# Minibinder substitutions against restriction endonuclease subunit S

The target was restriction endonuclease subunit S from *Stutzerimonas stutzeri*.

Target sequence: MKGVAVHQLLTGQARLPGFGGEWEMKRLGDVARFFKGKGLPKSALVLGGAQPCIHYGELFTQYGERIMRTLSQTDWVDGCVFSEEGDVLMPTSDVTPRGLAKASCILSGGVVVGGDILIIRLDKSIDGTFLSYIIRYQEEQVLSLVTGSTVYHLYASDMKNFKFYAPPTIEEQKAIVEVLSDVDDELAALEARRDKACQLKQGMMQELLTGRIRLTNQGA

Starting binder sequence: DEERRRFARRLRGRIVLGAIVERLLSSLPPEERDELQRLLEEQFPSSARRVLSLSDDDDDDDDEFRELLEEAAEDFYAIHDRFRAR

Modelled complex:
Amino acid sequence: MKGVAVHQLLTGQARLPGFGGEWEMKRLGDVARFFKGKGLPKSALVLGGAQPCIHYGELFTQYGERIMRTLSQTDWVDGCVFSEEGDVLMPTSDVTPRGLAKASCILSGGVVVGGDILIIRLDKSIDGTFLSYIIRYQEEQVLSLVTGSTVYHLYASDMKNFKFYAPPTIEEQKAIVEVLSDVDDELAALEARRDKACQLKQGMMQELLTGRIRLTNQGA
Amino acid sequence: DEERRRFARRLRGRIVLGAIVERLLSSLPPEERDELQRLLEEQFPSSARRVLSLSDDDDDDDDEFRELLEEAAEDFYAIHDRFRAR
Repeated sequence: MKGVAVHQLLTGQARLPGFGGEWEMKRLGDVARFFKGKGLPKSALVLGGAQPCIHYGELFTQYGERIMRTLSQTDWVDGCVFSEEGDVLMPTSDVTPRGLAKASCILSGGVVVGGDILIIRLDKSIDGTFLSYIIRYQEEQVLSLVTGSTVYHLYASDMKNFKFYAPPTIEEQKAIVEVLSDVDDELAALEARRDKACQLKQGMMQELLTGRIRLTNQGA
Repeated sequence: DEERRRFARRLRGRIVLGAIVERLLSSLPPEERDELQRLLEEQFPSSARRVLSLSDDDDDDDDEFRELLEEAAEDFYAIHDRFRAR
């Protein structure tokens, strides 16, 4: 869990200034239509391909709550399924159930969506990135909806019963998303800066040791 | 909107610093976490205190806030690194 403040924002216990009204419980099946991605074997991923795409494996490791840029391309378009802006994507099977609570909102339409991906297409009352934060935050509810014993599955019929509270306006949902996405961006930047400093230290130590070792072990 | 922006900045600072501390504690075996937490509380950086105590009257721009946040993160990292070196 990301801490008390995140919990309070995603439950409406703390409100950003300028917003009011009661948060309302929503059932996902009442505010969304469901589709599945199709095809796109891993071998169809081609560097520099004509069409942006998402392979289901990428949802586990490559994307967070927002997909601003796709990492993969393909020339495979026969019978494919395309994203619409604001679609929420989830993997539909995994050997571990926690992998299935990986929701990502794609911000671009026209992206090829591969097989084993559930597409949640929301009506105008719910922001897709907000839903992605909610789904990942409410991991235990997602786990209660999965089925299986060796390979776990998440079906549209199960996700239709996902329940969550949402603020009454899309504007508040977007404002919450902005705060949370800014936090995520800042954390990523701080981590990258720390990693760079560590690499520099290691590189400087390695030059000292190589130079010292070279002077004592020259010609080895 | 101005009030919302200042509120969001303070909220962002609390969440980021809390996440950093949580990550540092989680990098340790459970038996060491209480000791590091006590040390972080005892040597709580003044930079982190400044991030958490920003008032509505502060007219900081985003670059100054980001620099203060970076300083606070580095101060937490330094305490953690000294703890690990013991």

All structures and changes in binding described here came from computation, not experiment.

## The first helix and the target's N-terminal region

The first design made the substitution Leu11→Phe in the binder's first helix, where leucine rested against the target's Leu9. It underperformed the starting design in silico. The model could not place the variant reliably, so its contacts were unknown. An aromatic ring may have been too bulky for a site that suited leucine.

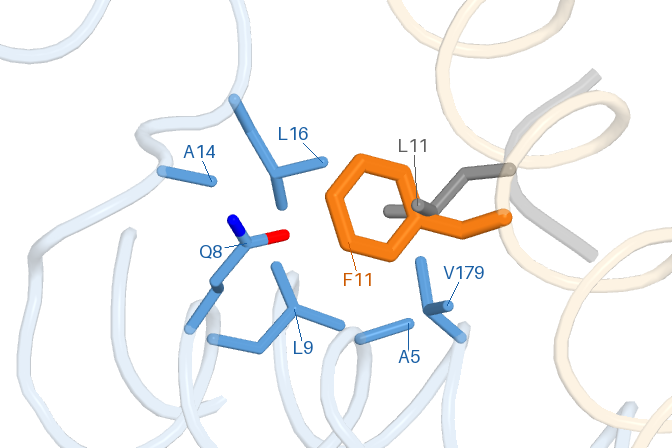
Leu11→Phe near target Ala5, Leu9, Leu16 and Val179, with the old side chain in gray, the new one in orange and target residues in blue. These views use one predicted model apiece and draw its polar contacts as dashes; the discussion ignores those that don't recur across predictions.

The second design combined Phe7→Leu and Glu22→Asp. Phe7 lay against the target's Leu16 and Pro17, while Glu22 only grazed its Met1. The pair was predicted to weaken binding sharply, and no dependable arrangement emerged. Aromatic rings stack well on proline, which made the loss of Phe7 the likelier cause, although neither substitution was tested alone.

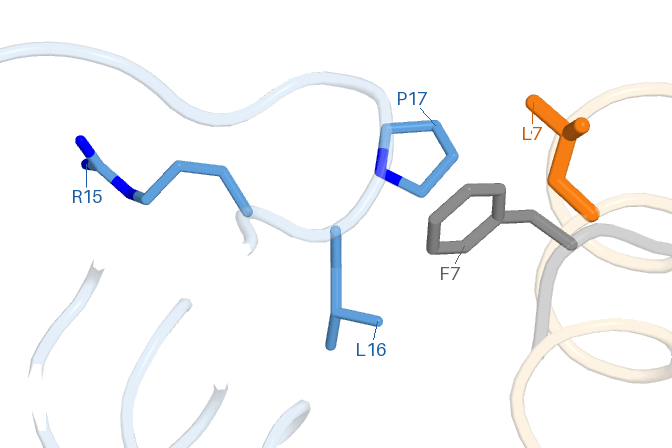
Phe7→Leu beside target Arg15, Leu16 and Pro17.

Leu11→Val, Glu22→Pro and Arg66→Glu came next. Leu11 met the target's Leu9, Glu22 brushed its Met1, and Arg66, in the binder's fourth helix, just reached its Glu186. By the model, this design was far less likely to bind, and its position was uncertain. Each substitution was suspect: valine has less reach than leucine, proline disrupts helices, and glutamate would bring a negative charge toward Glu186.

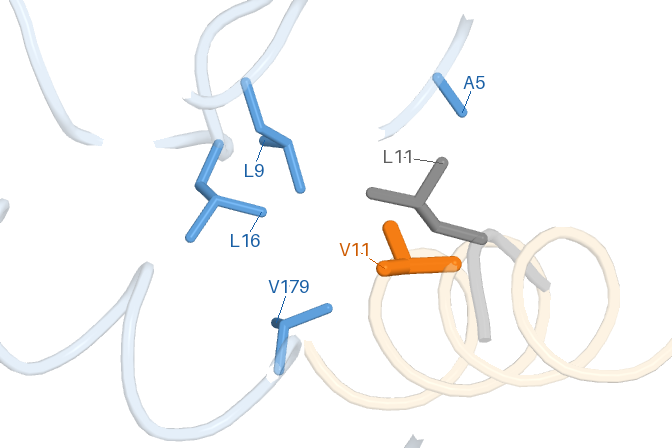
Leu11→Val laid onto the earlier design's pose, near target Ala5, Leu9, Leu16 and Val179.

## The fourth helix and the surroundings of Arg194

Ala78→Gly altered a fourth-helix residue that had no persistent contact with the target. The variant came out ahead in the prediction and became the working design. Glycine made no lasting contact either, so the interface offered no explanation for the gain.

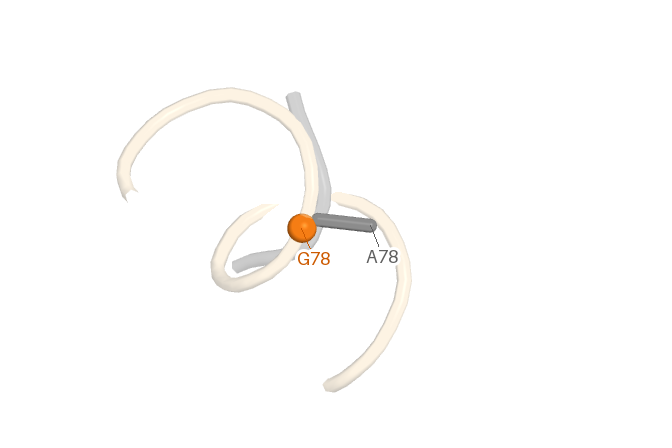
Ala78→Gly, with no target residue close enough to be drawn.

The next design added Glu3→Val, Arg23→Trp and Tyr77→Glu to that background. Glu3 touched the target's Pro17, Arg23 now formed a salt bridge with its Glu191, and Tyr77 lay along its Arg194. The combination was predicted to be severely damaging. Val3 still met Pro17, but Trp23 gave up the salt bridge and leaned on Arg194, and Glu77 lost steady contact. The binder's Ala73 also parted from target Leu190, and its Asp81 from Arg194. This end of the interface had probably loosened, though no single substitution could be blamed.

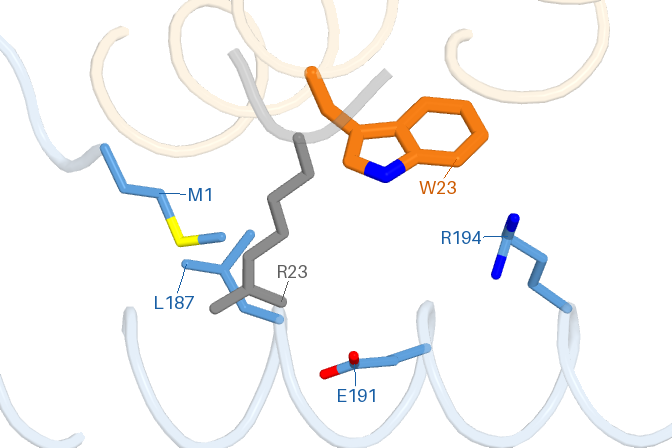
Arg23→Trp among target Met1, Leu187, Glu191 and Arg194.

Asp62→Glu and His80→Tyr were then made together in the fourth helix. Asp62 had no regular partner, whereas His80 hydrogen-bonded to the target's Arg194. This design outperformed the working design in silico and replaced it. Glu62 likewise had no regular partner, and Tyr80 only skimmed Arg194, so the contacts did not account for the result. Glutamate favors helices more than aspartate does, which might have helped.

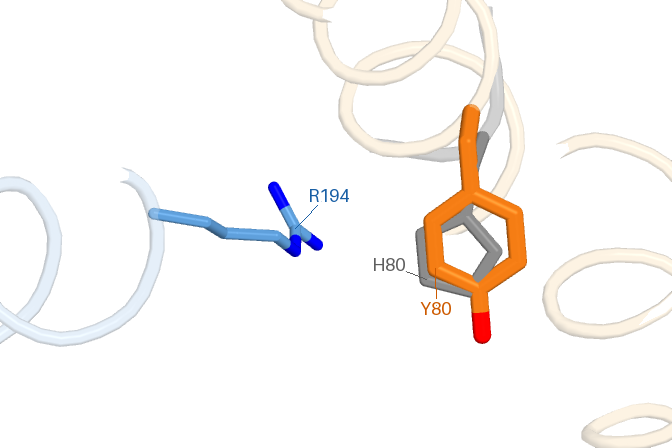
His80→Tyr next to target Arg194.

## The first helix from the Pro17 loop to Leu187

Another design carried Glu3→Asp, Leu11→Ala and Ile20→Leu. Glu3 contacted the target's Pro17 and Leu11 its Leu9, while Ile20 lightly touched its Leu187 and Leu190. The variant fell far behind in the prediction, with no trustworthy placement. Alanine may have left a gap in the hydrophobic interface. Together with the phenylalanine and valine variants, this suggested a preference for leucine at position 11, although only phenylalanine had been isolated.

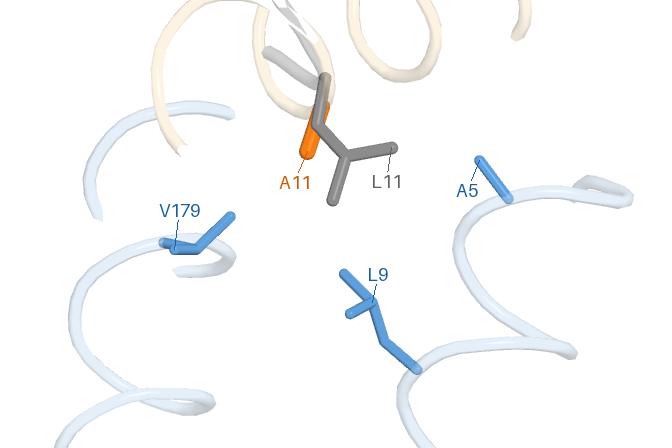
Leu11→Ala near target Ala5, Leu9 and Val179.

Ala19→Pro, Glu22→Phe and Leu69→Lys replaced residues that sat against the target's Leu187, Met1 and Glu186, respectively. Binding was predicted to weaken greatly, and the model did not settle on a complex. Proline cannot donate a backbone hydrogen bond and may have distorted the first helix where it met the target. The other substitutions could also have contributed.

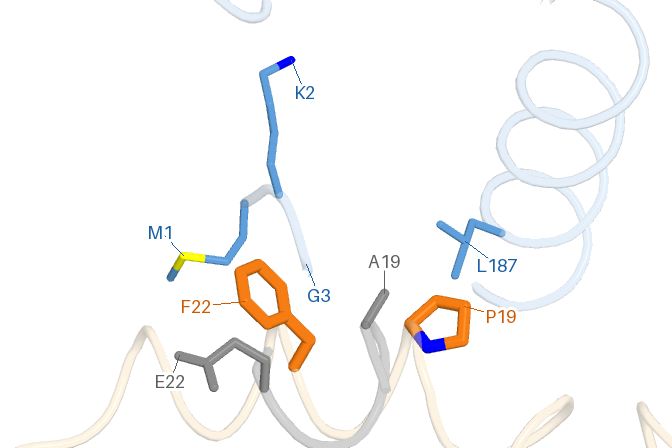
Ala19→Pro and Glu22→Phe laid onto the earlier design's pose, near target Met1, Lys2, Gly3 and Leu187.

The following design comprised Arg4→Pro, Glu22→Leu and Tyr80→Trp. Arg4 hydrogen-bonded to the backbone of the target's Pro17 and lay against its Phe19; Glu22 met its Met1, and Tyr80 grazed its Arg194. The design underperformed by a wide margin in silico. Pro4 kept only a faint contact with Pro17, Leu22 had no steady partner, and Trp80 still just reached Arg194. The binder's Glu3 also left Pro17, suggesting that the start of the helix had lost its hold on the target loop.

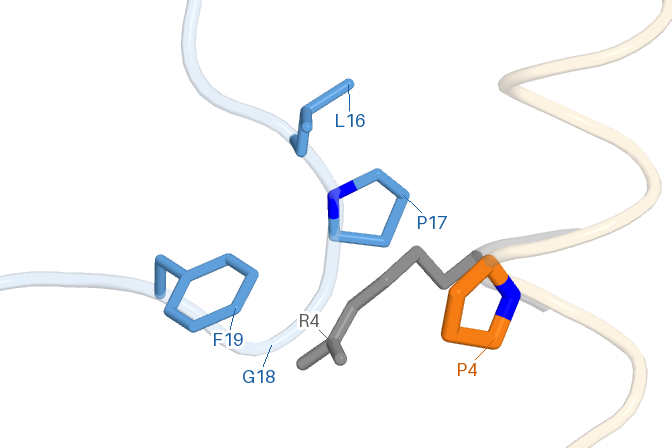
Arg4→Pro beside target Leu16, Pro17, Gly18 and Phe19.

Arg4→Gln, made alone, replaced the same arginine that engaged target Pro17 and Phe19. By the model, this variant was less likely to bind. Glutamine made only glancing contacts with the target's Leu16, Pro17, Phe19 and Ala175, and the binder's Glu3 and Glu22 lost touch with Pro17 and Met1. The backbone hydrogen bond had apparently been given up with nothing to compensate for it.

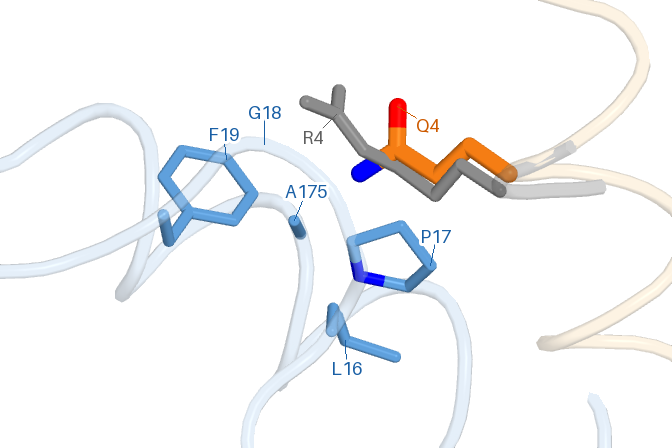
Arg4→Gln near target Leu16, Pro17, Phe19 and Ala175.

## The charged surface around Arg193 and Arg194

Glu70→His changed a fourth-helix residue that rested on the target's Leu190 and formed a salt bridge with its Arg193. The substitution was predicted to be damaging. Histidine still touched both residues, but a hydrogen bond to Arg193 replaced the salt bridge. In this background, a largely neutral side chain was probably a poorer partner for arginine.

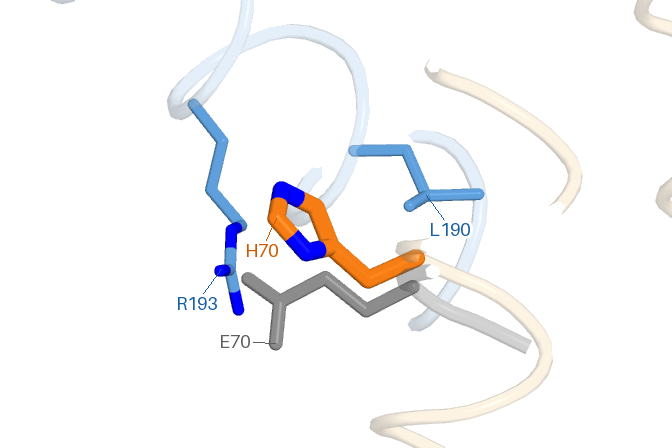
Glu70→His beside target Leu190 and Arg193.

Glu70→His was then combined with Glu3→Ala and Ser27→Glu. Glu70 had the contacts just described, Glu3 touched the target's Pro17, and Ser27 had no steady partner. This combination came out ahead in the prediction, and all three substitutions entered the working design. Glu27 formed a salt bridge with target Arg194, while the binder's Asp81 lost its own and its Arg23 came close to that like charge. His70 hydrogen-bonded to target Glu186 and stayed on Leu190, and Ala3 only brushed Pro17. Since His70 alone had been unfavorable, the gain presumably depended on its companions, most plausibly the new glutamate.

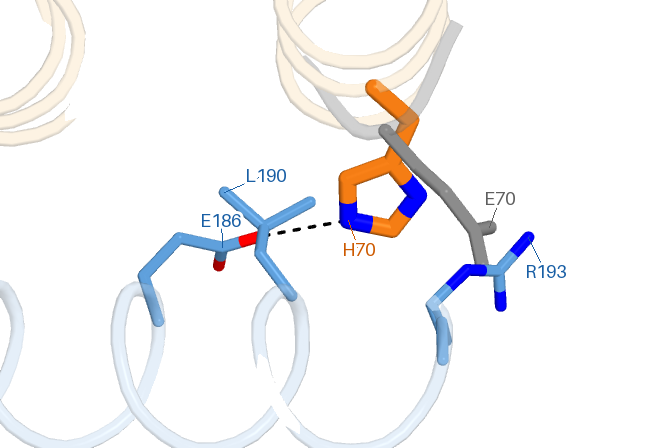
Glu70→His with target Glu186, Leu190 and Arg193.

Arg23→His addressed a residue that paired with the target's Glu191 but also lay near its positively charged Arg194. The design underperformed in silico. His23 made only slight contact with Arg194 and none with Glu191, although the binder's His70 gained a hydrogen bond to target Arg193. The salt bridge, also absent from the tryptophan variant, seemed to be worth more than any relief from repulsion.

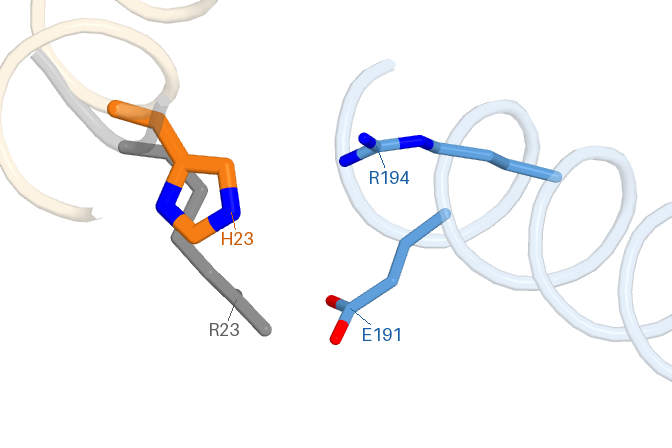
Arg23→His near target Glu191 and Arg194.

## The Pro17 loop and the target helix from Ala175 to Arg194

Arg4→Met, Arg12→Ser and Glu27→Trp were introduced together. Arg4 engaged the target's Pro17 and Phe19, Arg12 lay against its Asp182 and Val183, and Glu27 paired with its Arg194. The prediction put this design far behind. Met4 touched Pro17 without the hydrogen bond, Ser12 scarcely reached Val183, and Trp27 rested on Arg194 with no charge to pair. The binder's Asp81 regained its salt bridge to Arg194, but its Ile15 lost target Val6. Several losses along the first helix probably added up.

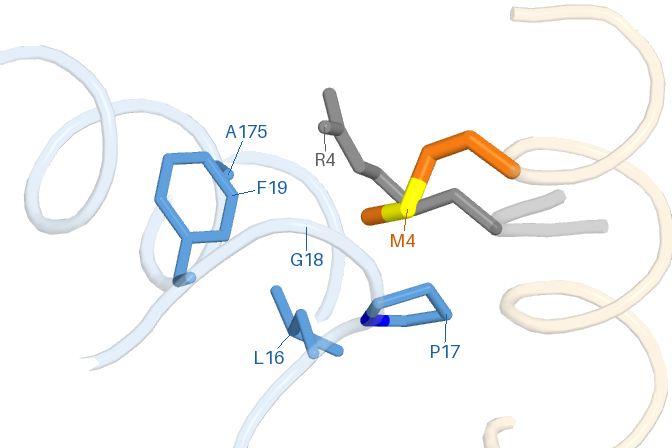
Arg4→Met near target Leu16, Pro17, Phe19 and Ala175.

The next design brought in Arg4→Leu, Ala8→Met and Glu74→Phe. Arg4 held its hydrogen bond to the target's Pro17 and its contact with Phe19, Ala8 just reached target Val179, and Glu74 had no lasting contact. The set was predicted to strengthen binding and became the working design.

Leu4 only skimmed the target loop, but Met8 nestled among the target's Leu16, Ala175, Glu178 and Val179, and Phe74 lay across its Leu190, Arg193 and Arg194. The binder's Leu11 gained target Val179, its Arg12 formed a salt bridge with Glu186, and its Ile15 exchanged Val6 for Lys2. Methionine is flexible enough to fill an irregular hollow, and an aromatic ring suits both leucine and arginine neighbors. This added packing probably outweighed the lost hydrogen bond, though the individual contributions were not separated.

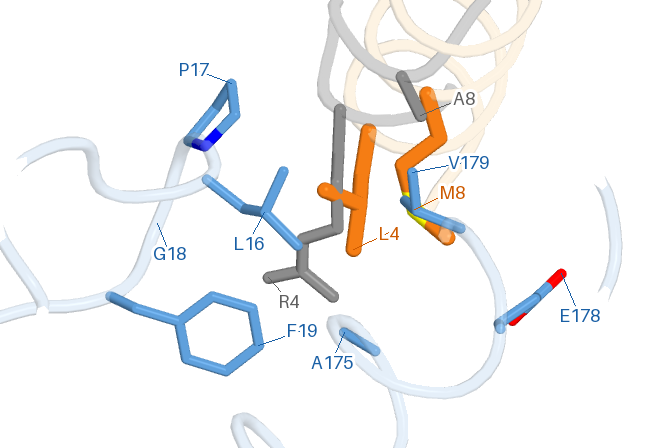
Arg4→Leu and Ala8→Met near target Leu16, Pro17, Phe19, Ala175, Glu178 and Val179.

Arg12→Asn replaced a side chain that now touched the target's Val183 and formed salt bridges with its Asp182 and Glu186. The model judged the variant less likely to bind. Asparagine kept only the Val183 contact, although the binder's Glu62 was no longer close to the like-charged Glu186. As with serine earlier, a short neutral residue seemed unable to serve this acidic patch.

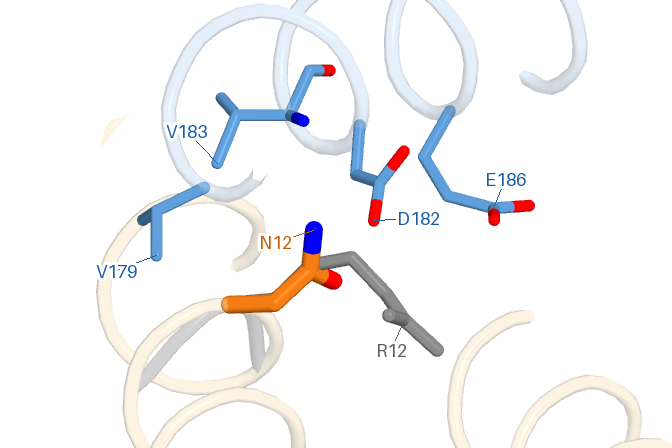
Arg12→Asn beside target Val179, Asp182, Val183 and Glu186.

Arg66→Gly removed a fourth-helix side chain that by now lay against the target's Glu186 and formed a salt bridge with it. Binding was predicted to weaken. Glycine made no steady contact, and the easing of the like-charge approach between binder Glu62 and Glu186 did not make up for it. The lost positive charge was a plausible cause, consistent with the earlier glutamate variant, though glycine may also have destabilized the helix.

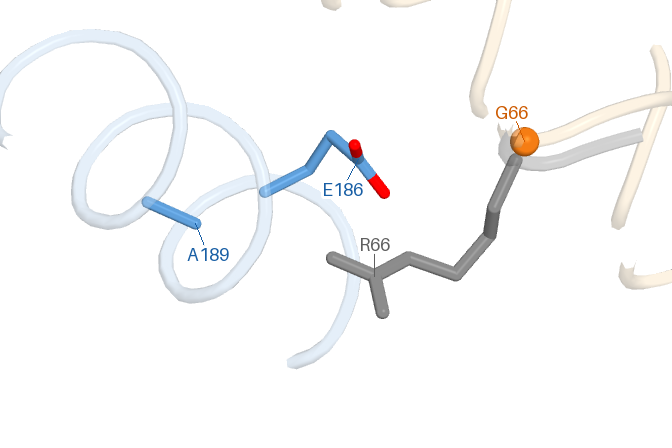
Arg66→Gly near target Glu186 and Ala189.

Leu4→Val, Leu69→Phe and Tyr77→Ile were made together. Leu4 lightly touched the target's Leu16, Pro17 and Phe19, Leu69 met its Glu186, and Tyr77 lay along its Arg194. This design underperformed heavily in silico and could not be placed with confidence. Phenylalanine may have crowded position 69, and isoleucine lacked the ring that had covered Arg194, but the cause remained unresolved.

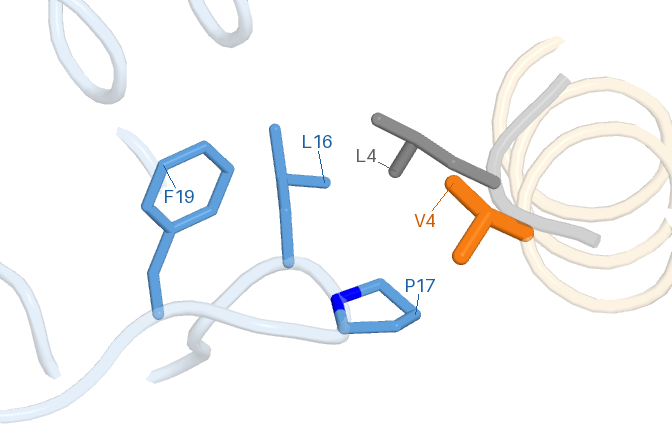
Leu4→Val beside target Leu16, Pro17 and Phe19.

## The interface as a whole

The best design overall was the one that introduced Leu4, Met8 and Phe74. It also retained Ala3, Glu27, Glu62, His70, Gly78 and Tyr80. It far outperformed the starting design in silico, and its interface was modelled with confidence.

Final binder sequence: DEALRRFMRRLRGRIVLGAIVERLLSELPPEERDELQRLLEEQFPSSARRVLSLSDDDDDDEDEFRELLHEAAFDFYGIYDRFRAR

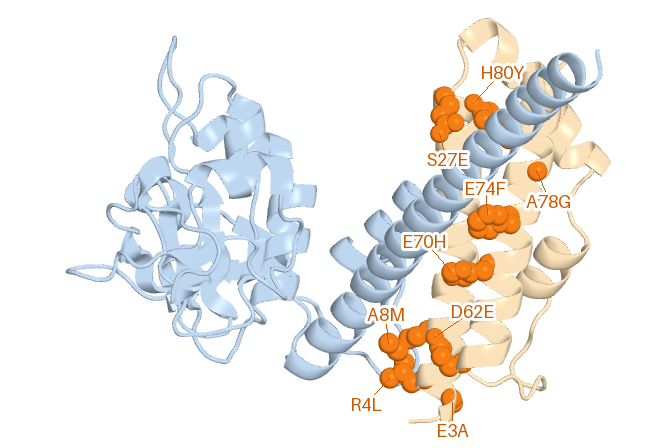
The whole final complex, with the target in pale blue, the binder in pale orange and side chains that differ from the start as orange spheres.

The predictions favored a hydrophobic face on the binder's first helix: an aromatic residue at position 7 against the target's Leu16 and Pro17, a long flexible one at 8 reaching Ala175 and Val179, and leucine at 11 against Leu9 and Val179. Ile15, Val16 and Ala19 continued this face over the target's Val183 and Leu187. On the fourth helix, Leu69 met target Glu186, while His70, Ala73, Phe74 and Tyr77 covered the stretch from Leu190 to Arg194.

Around this core, the predictions favored complementary charges. Single substitutions supported arginine at binder position 12 for the target's Asp182 and Glu186, at 66 for Glu186, and at 23 for Glu191. Acidic residues at 27 and 81 paired with the target's Arg194 and Lys201, although their value was not isolated.

The changes to avoid, by the same predictions, were neutralizing those arginines, resizing Leu11 and, on evidence from combined substitutions only, placing proline in the first helix or removing the rings at 7 and 77. Arg4 and Glu70 were replaced successfully only alongside substitutions that brought new contacts elsewhere.